Engineer: The target is Gem-associated protein 6, from Mollusca: MTDEESEDLHVIFKKDPEEWMQYVYKQVSITTDDERDHIGWVYTVDPVSETFVLVRFSGEKYKLELVFGHAVRTVTILNDSTETNKERLDRLFRYDTFNNLSQEELKKKQKLLKLWLCKNRIPVTVSGSNGELLTVSDALIIKPPYGPEDCCGTNEIILGRIQGLIKNMPPDHDQW

The starting minibinder is: NLYNEEVIATFYAPSDDLTDEELEALARIIIMFERAGITVRSTNEELMKNVDKLVAEYKREQQ

Modelled complex:
């Protein structure tokens, strides 16, 4: 129903929930009702509350800013190249793991990787506050989902060896 | 999910007192990040107490 001069047009925008998806993976400036600007890369928008999850990169670190939809006055796209940062955002939040593996599957994958490294005579310790990390010889940490890209360490020789072992891990543990 | 990476987030809302809807949104977002192995916290301890209760309730309902 179209009344002349209905109070506010965002009733119409609430009927188009995919409108917010156009911002995902782009750099935006969000102006809030107090006229402050919030600049960051949109990781996602909560569809119920229309809350923006912004990522601001600072070197290797990042910060999150959550801007609730009720506070949003305008959204301006500053950089609309989704390919520029999609990989960086997906790596940061482990997009594959979030979509593909349950908590139980992650624990099983950790157990299998630990057995594989042990078979290859590599000492591994379970670490982290929830037992989620694998530490190799105090030199390298392997994070969920325990792929080659999830290894963190400064020793290139150890890093390369562990990454190689992960890449060559047999898909069927019966062959171990 | 099994990951202890902690991130301090800035929460911006139209008022200092969050509505029930805003608290529920924050709980959903915290659970989303936990599934990605990221623990999201705020320096506002009173806010986090309320949100932690909702997160714990949602986790019980999902189990």
């Amino acid at each position: 129903m179209t009344d002349e001069e209905s109070e506010d047009l965002h009733v119409i925008f609430k009927k188009d929930p995919e409108e917010w998806m156009q911002y995902v993976y782009k750099q935006v400036s969000i102006t809030t009702d107090d006229e402050r600007d919030h600049i960051g890369w949109v990781y996602t928008v909560d569809p119920v509350s229309e809350t923006f999850v912004l990522v601001r990169f600072s070197g290797e670190k990042y910060k999150l800013e959550l801007v609730f939809g009720h506070a949003v006055r305008t959204v301006t796209i500053l950089n609309d190249s989704t390919e520029t940062n999609k990989e960086r955002l997906d790596r940061l939040f482990r997009y594959d793991t979030f979509n593909n593996l349950s908590q139980e599957e992650l624990k099983k994958k950790q157990k299998l990787l630990k057995l594989w490294l042990c078979k290859n005579r590599i000492p591994v310790t379970v670490s982290g506050s929830n037992g989620e990390l694998l530490t190799v010889s105090d030199a390298l940490i392997i994070k969920p989902p325990y792929g080659p890209e999830d290894c963190c360490g400064t020793n290139e020789i150890i890093l390369g060896r562990i990454q190689g072992l992960i890449k060559n891990m047999p898909p069927d543990h019966d062959q171990w | 999910n099994l990951y202890n990476e902690e991130v301090i987030a800035t929460f911006y809302a139209p008022s200092d007192d969050l509505t029930d809807e805003e608290l529920e949104a924050l709980a959903r977002i915290i659970i989303m990040f936990e599934r990605a192995g990221i623990t999201v916290r705020s320096t506002n301890e009173e806010l986090m107490k309320n949100v932690d209760k909702l997160v714990a309730e949602y986790k019980r309902e999902q189990q």

Analyst: No binder here has been made or tested; all structures and binding effects are predicted.

Engineer: With the starting binder as our template, is replacing its asparagine 4 with tyrosine favourable for binding?

Analyst: No, it is predicted to be unfavourable. Asn4 sits in a loop and only grazes the target's Glu132. The mutant has no reliable bound position, which that slight contact doesn't explain.

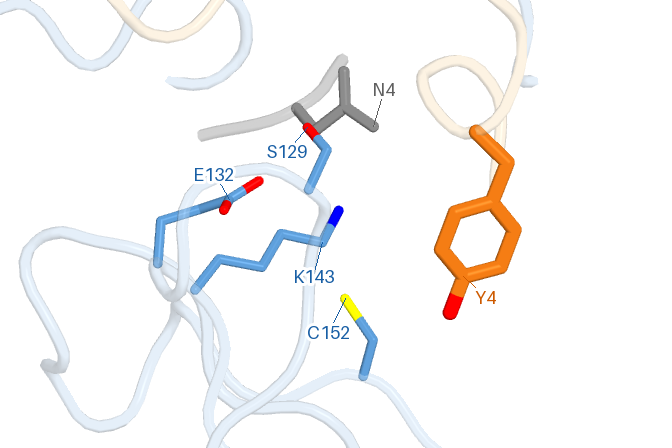
Asparagine 4 to tyrosine, with the old side chain gray, the new one orange, and target Ser129, Glu132, Lys143 and Cys152 blue. The close-ups each come from a single predicted structure, whose polar contacts are dashed; the text goes by what most predictions agree on, which may be fewer bonds.

Engineer: If the template acquires arginine 28 to lysine, which way does binding move?

Analyst: Downward, in the prediction. Arg28, on the binder's first helix, forms a salt bridge with target Asp46 and rests against Val48. Lysine keeps the charge but neither contact, and the binder shifts. Arginine's longer reach and broad charged tip probably matter.

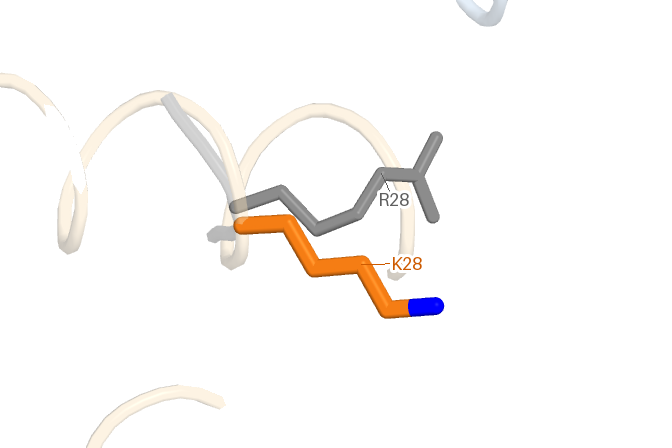
Arginine 28 to lysine, with no target residue close enough to show.

Engineer: True or false: alanine 9 to valine strengthens binding.

Analyst: False; predicted binding weakens. Ala9, on the binder's first strand, touches target Leu64. With valine, the binder cannot be placed confidently, suggesting that a branched side chain fits less comfortably here.

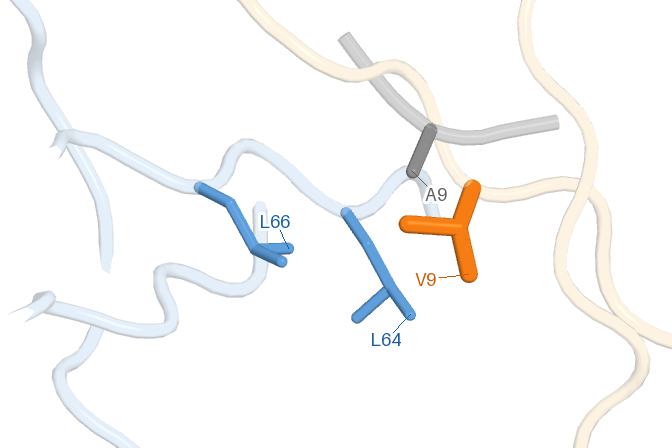
Alanine 9 to valine, beside target Leu64 and Leu66.

Engineer: Does methionine 32 to glutamate cost us anything?

Analyst: Yes, modelled binding drops. Met32, on the first helix, lies against target Thr44. Glutamate finds no lasting partner and the binder shifts, so this spot seems to prefer a nonpolar side chain.

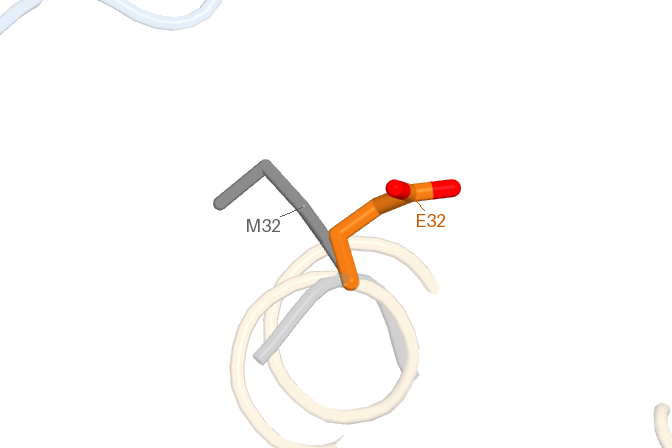
Methionine 32 to glutamate, with no target residue near enough to draw.

Engineer: How does isoleucine 8 to glutamate alter recognition of the target?

Analyst: Predicted recognition improves. Ile8, on the first strand, only brushes target Leu64. Glu8 forms a salt bridge with target Lys63 and a backbone hydrogen bond with Leu64, so the charge pair plausibly helps hold the two strands together. This mutant becomes the template.

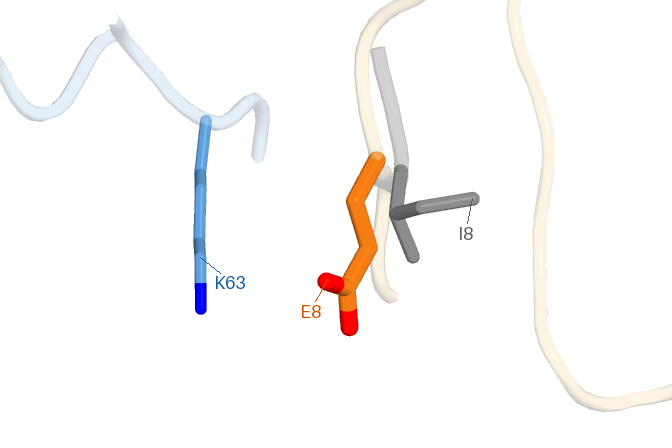
Isoleucine 8 to glutamate, beside target Lys63.

Engineer: Is tyrosine 3 to phenylalanine a favourable replacement?

Analyst: It is predicted to be neutral, so the template stays. The binder's loop residue Tyr3 has no persistent contact at this stage. Phenylalanine, lacking the hydroxyl, leans on target Arg94 without evident benefit.

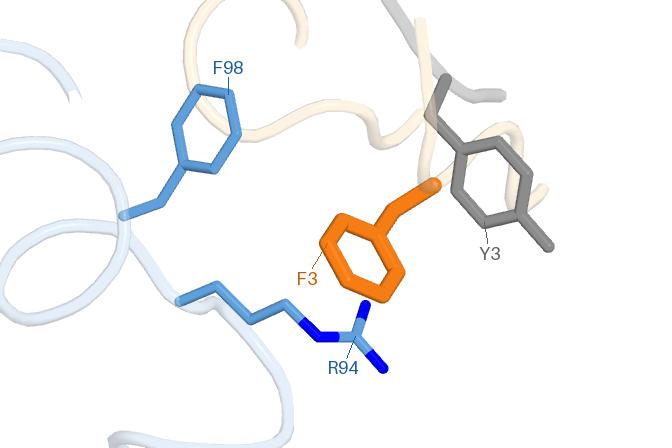
Tyrosine 3 to phenylalanine, with target Arg94 and Phe98.

Engineer: Suppose we change alanine 36 to isoleucine. Where does binding go?

Analyst: Sharply downward, by prediction. Ala36, on the first helix, meets target Phe93, and the mutant has no convincing docked arrangement. The added bulk may disturb how the helix sits.

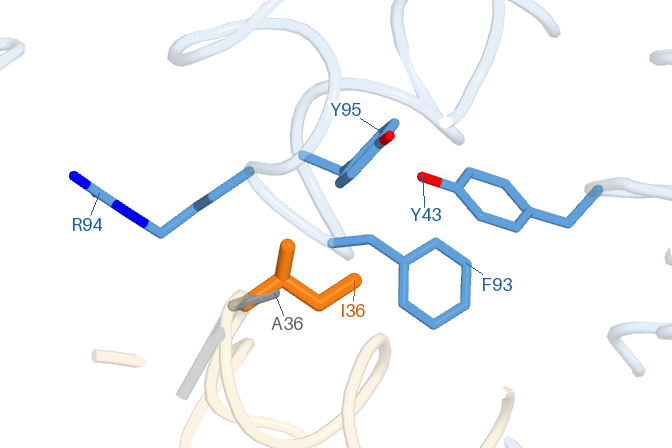
Alanine 36 to isoleucine, with target Tyr43, Phe93, Arg94 and Tyr95.

Engineer: True or false: serine 42 to phenylalanine strengthens binding.

Analyst: True, computed binding improves. Ser42, in a binder loop, has no stable partner, whereas phenylalanine reaches target Leu66. The binder shifts: its Phe11 gains target Phe68, and its Phe33 trades target Phe93 for Tyr43. Better covering of nonpolar surface may explain the gain. This mutant is the new template.

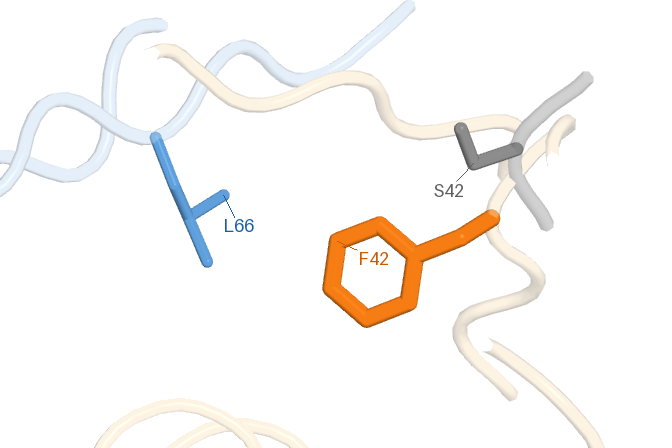
Serine 42 to phenylalanine, beside target Leu66.

Engineer: Is there a cost to changing tyrosine 12 to aspartate?

Analyst: Yes, binding is expected to weaken. Tyr12, on the first strand, lies against target Thr32, Asp34, His38 and Ala71 and hydrogen-bonds to Asp33. Aspartate keeps the backbone bond to target Leu66 and hydrogen-bonds to Thr32 and His38. Losing the ring and bringing a negative charge near Asp34 probably outweigh those bonds.

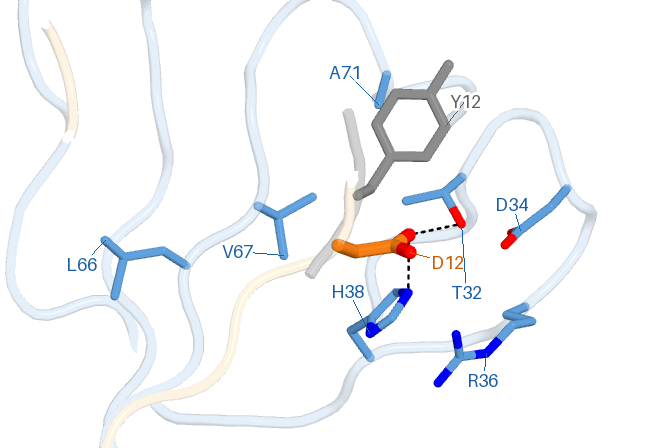
Tyrosine 12 to aspartate, with target residues including Thr32, Asp34, His38 and Ala71.

Engineer: How do arginine 28 to proline and phenylalanine 33 to valine together alter recognition?

Analyst: Predicted recognition worsens greatly, leaving no dependable bound position. In the template, Arg28 pairs with target Asp46, while Phe33 nestles against target Tyr43, Val53 and Leu64. Proline removes the charge and may distort the helix, and valine fills less space, but their shares of the loss are unknown.

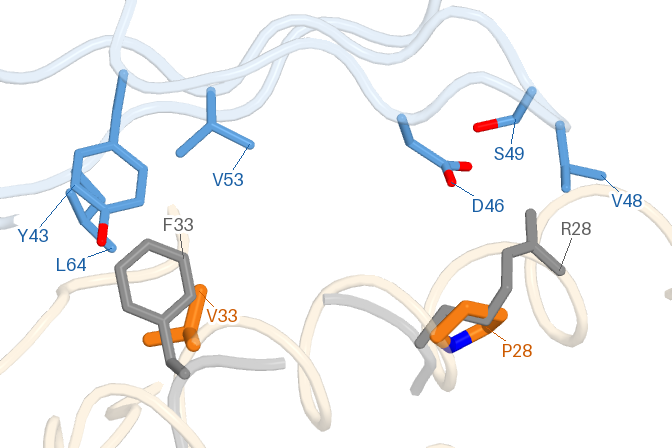
Arginine 28 to proline and phenylalanine 33 to valine, with target residues including Tyr43, Asp46, Val53 and Leu64.

Engineer: Is threonine 10 to leucine, combined with tyrosine 12 to glutamate, favourable?

Analyst: No, it is predicted to be strongly unfavourable. The binder's Thr10 makes backbone bonds with target Leu64 and Leu66, and its Tyr12 lies against target Asp34. The mutant cannot be placed reliably, so repulsion between glutamate and Asp34 is only a possibility, and leucine may contribute too.

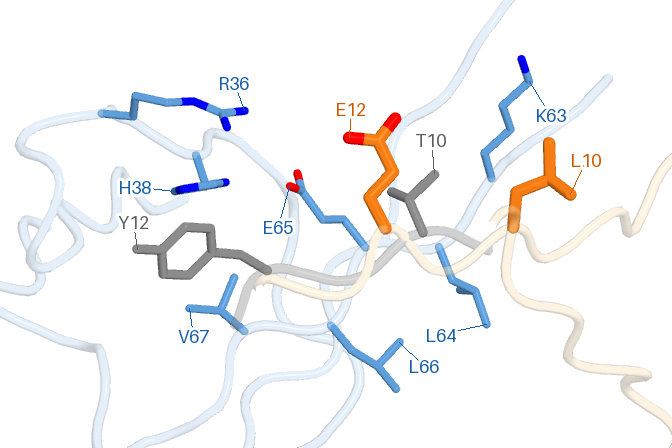
Threonine 10 to leucine and tyrosine 12 to glutamate, with target Arg36, His38 and Lys63 through Val67.

Engineer: If the template takes threonine 10 to aspartate, which way does binding move?

Analyst: Probably nowhere; the prediction stays flat and the template keeps threonine. Aspartate preserves both backbone bonds to target Leu64 and Leu66, which use no side-chain atoms.

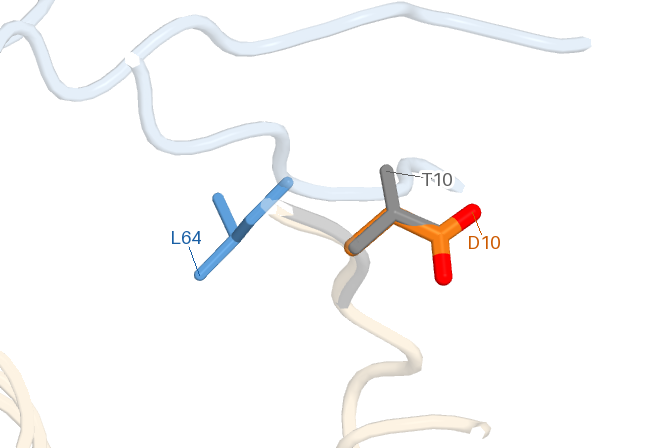
Threonine 10 to aspartate, beside target Leu64.

Engineer: True or false: arginine 28 to histidine plus alanine 36 to isoleucine strengthens binding.

Analyst: False; modelled binding is far weaker. The shorter, mostly uncharged histidine loses target Asp46 and Val48. Isoleucine reaches target Phe93, which alanine no longer steadily touches, but the binder shifts and its Tyr12 loses target Thr32, Asp33 and Asp34. Either replacement could be responsible, or both.

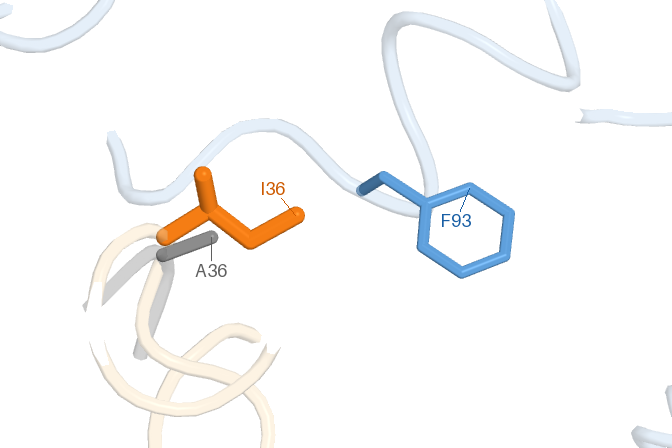
Alanine 36 to isoleucine, beside target Phe93.

Engineer: Do phenylalanine 11 to tyrosine and tyrosine 58 to arginine cost us anything?

Analyst: No, the pair gains predicted binding, and both enter the template. On the first strand, Tyr11 touches target Leu66 and Phe68 just as phenylalanine does. Position 58, on the binder's second helix, has no lasting target contact before or after. The contacts don't explain the gain, and neither replacement can take sole credit.

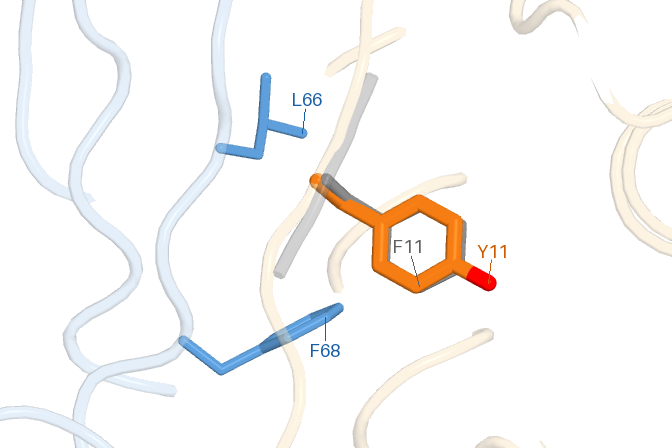
Phenylalanine 11 to tyrosine, with target Leu66 and Phe68.

Engineer: How do proline 14 to alanine and leucine 26 to alanine affect recognition?

Analyst: Predicted recognition is essentially unchanged, and neither is kept. The binder's loop residue Pro14 touches target Asp33, His70 and Ala71; alanine retains only Ala71. On the first helix, shortening Leu26 loosens contact with target Phe68. New hydrogen bonds from binder Tyr12 to target Asp34 and the Phe68 backbone may compensate.

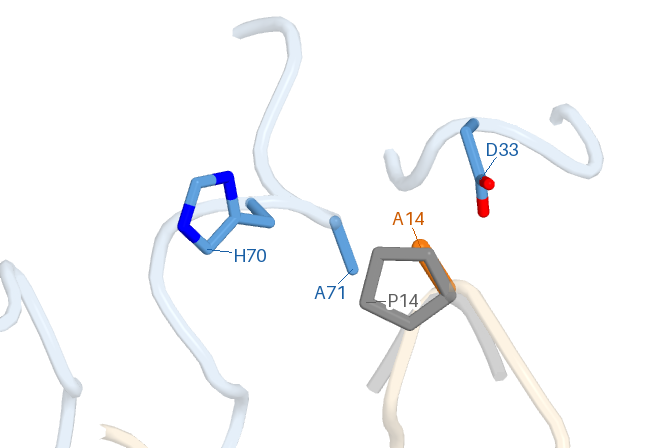
Proline 14 to alanine, with target Asp33, His70 and Ala71.

Engineer: Is alanine 9 to valine favourable alongside proline 14 to alanine?

Analyst: No, the prediction is unfavourable. Val9 adds target Leu66 to the existing Leu64 contact, and Ala14 again keeps only target Ala71. However, binder Glu8 loses its salt bridge with target Lys63. Since valine also hurts on its own, it is the likelier cause, perhaps by unsettling its strand neighbours.

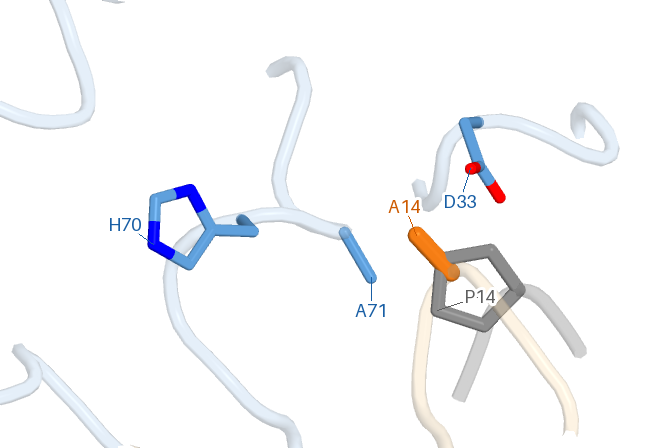
Proline 14 to alanine, shown near target Asp33, His70 and Ala71.

Engineer: Given asparagine 4 to arginine, where would binding head?

Analyst: It is expected to stay level, so the template stands. Neither side chain engages the target consistently from this loop, and the added charge finds no steady partner.

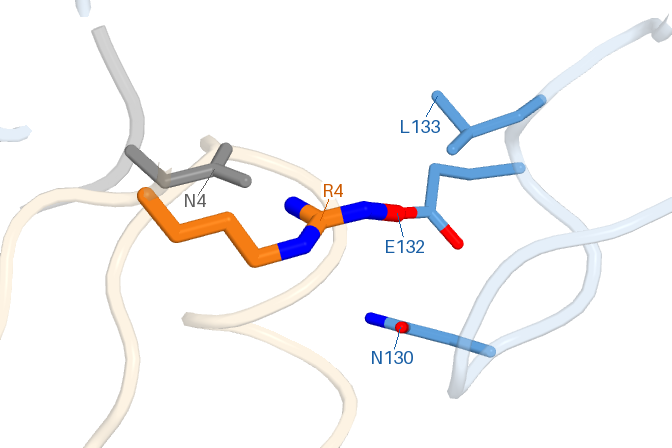
Asparagine 4 to arginine, with target Asn130, Glu132 and Leu133.

Engineer: True or false: threonine 10 to valine with tyrosine 12 to aspartate strengthens binding.

Analyst: False; computed binding falls steeply. Val10 keeps the backbone bonds and touches target Glu65. Asp12 forms a salt bridge with target Arg36, but gives up most of the ring's contacts and sits near the negative Asp34. Binder Tyr11 also loses target Leu66. Aspartate probably contributes, though the contacts don't explain the size of the fall.

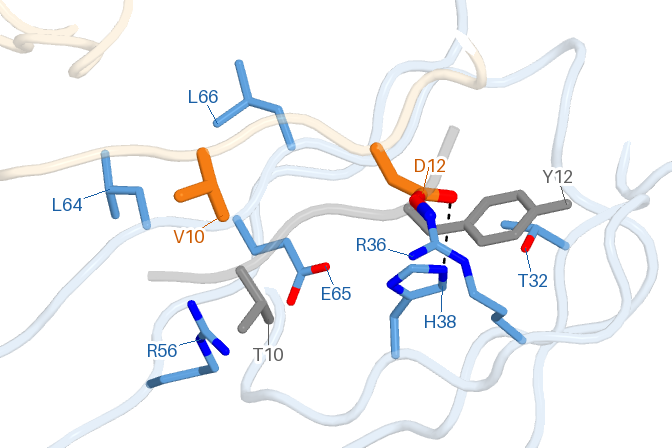
Threonine 10 to valine and tyrosine 12 to aspartate, with target residues including Arg36, His38, Glu65 and Leu66.

Engineer: Does tyrosine 12 to glutamate alone cost any binding?

Analyst: Yes, predicted binding declines. Glutamate pairs with target Arg36 and still touches His38, but loses tyrosine's contacts with Thr32, Asp33 and Ala71 and approaches two target acids, Asp34 and Glu65. The binder shifts, and its Tyr11 leaves target Leu66. One salt bridge apparently cannot repay the lost ring and the repulsion.

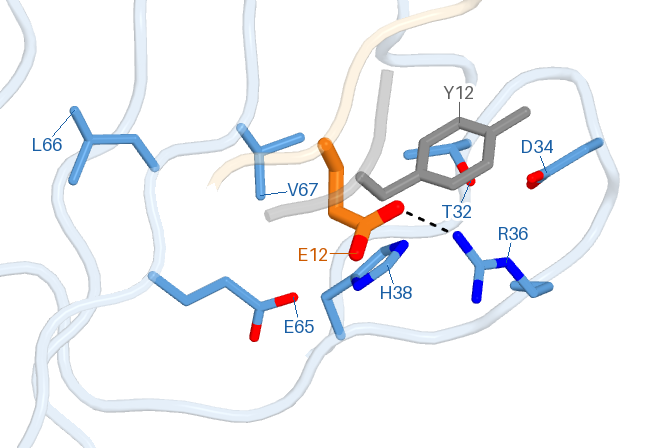
Tyrosine 12 to glutamate, with target residues including Asp34, Arg36, His38 and Glu65.

Engineer: Which design is best overall?

Analyst: The one carrying isoleucine 8 to glutamate, serine 42 to phenylalanine, phenylalanine 11 to tyrosine and tyrosine 58 to arginine. It is predicted to bind far better than the start, with a confidently modelled interface: NLYNEEVEATYYAPSDDLTDEELEALARIIIMFERAGITVRFTNEELMKNVDKLVAERKREQQ

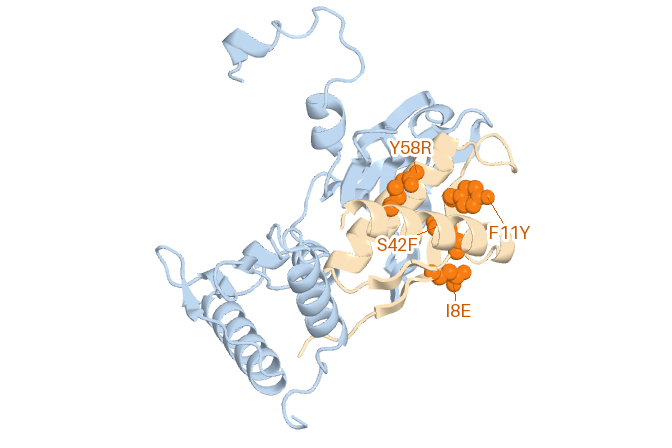
The final complex, with the target pale blue, the binder pale orange and the side chains that differ from the start as orange spheres.

Engineer: What does this target want from a binder?

Analyst: The predictions favour a strand whose positions 8, 10 and 12 make backbone bonds with target Leu64 and Leu66. Along it, they favour glutamate at 8 facing target Lys63, a small alanine at 9, an aromatic ring at 11 over target Leu66 and Phe68, and tyrosine at 12 against target Thr32, Asp34 and His38.

On the binder's first helix, they favour arginine at 28 for target Asp46, nonpolar Ile29, Met32 and Phe33 over the patch around target Thr44 and Val53, and alanine at 36. Phenylalanine at binder position 42 also helps, although its contact with target Leu66 does not persist in the final model.

They argue against acidic residues at binder positions 12 and 32, branched bulk at 9 and 36, tyrosine at 4, and giving up Arg28, even for lysine.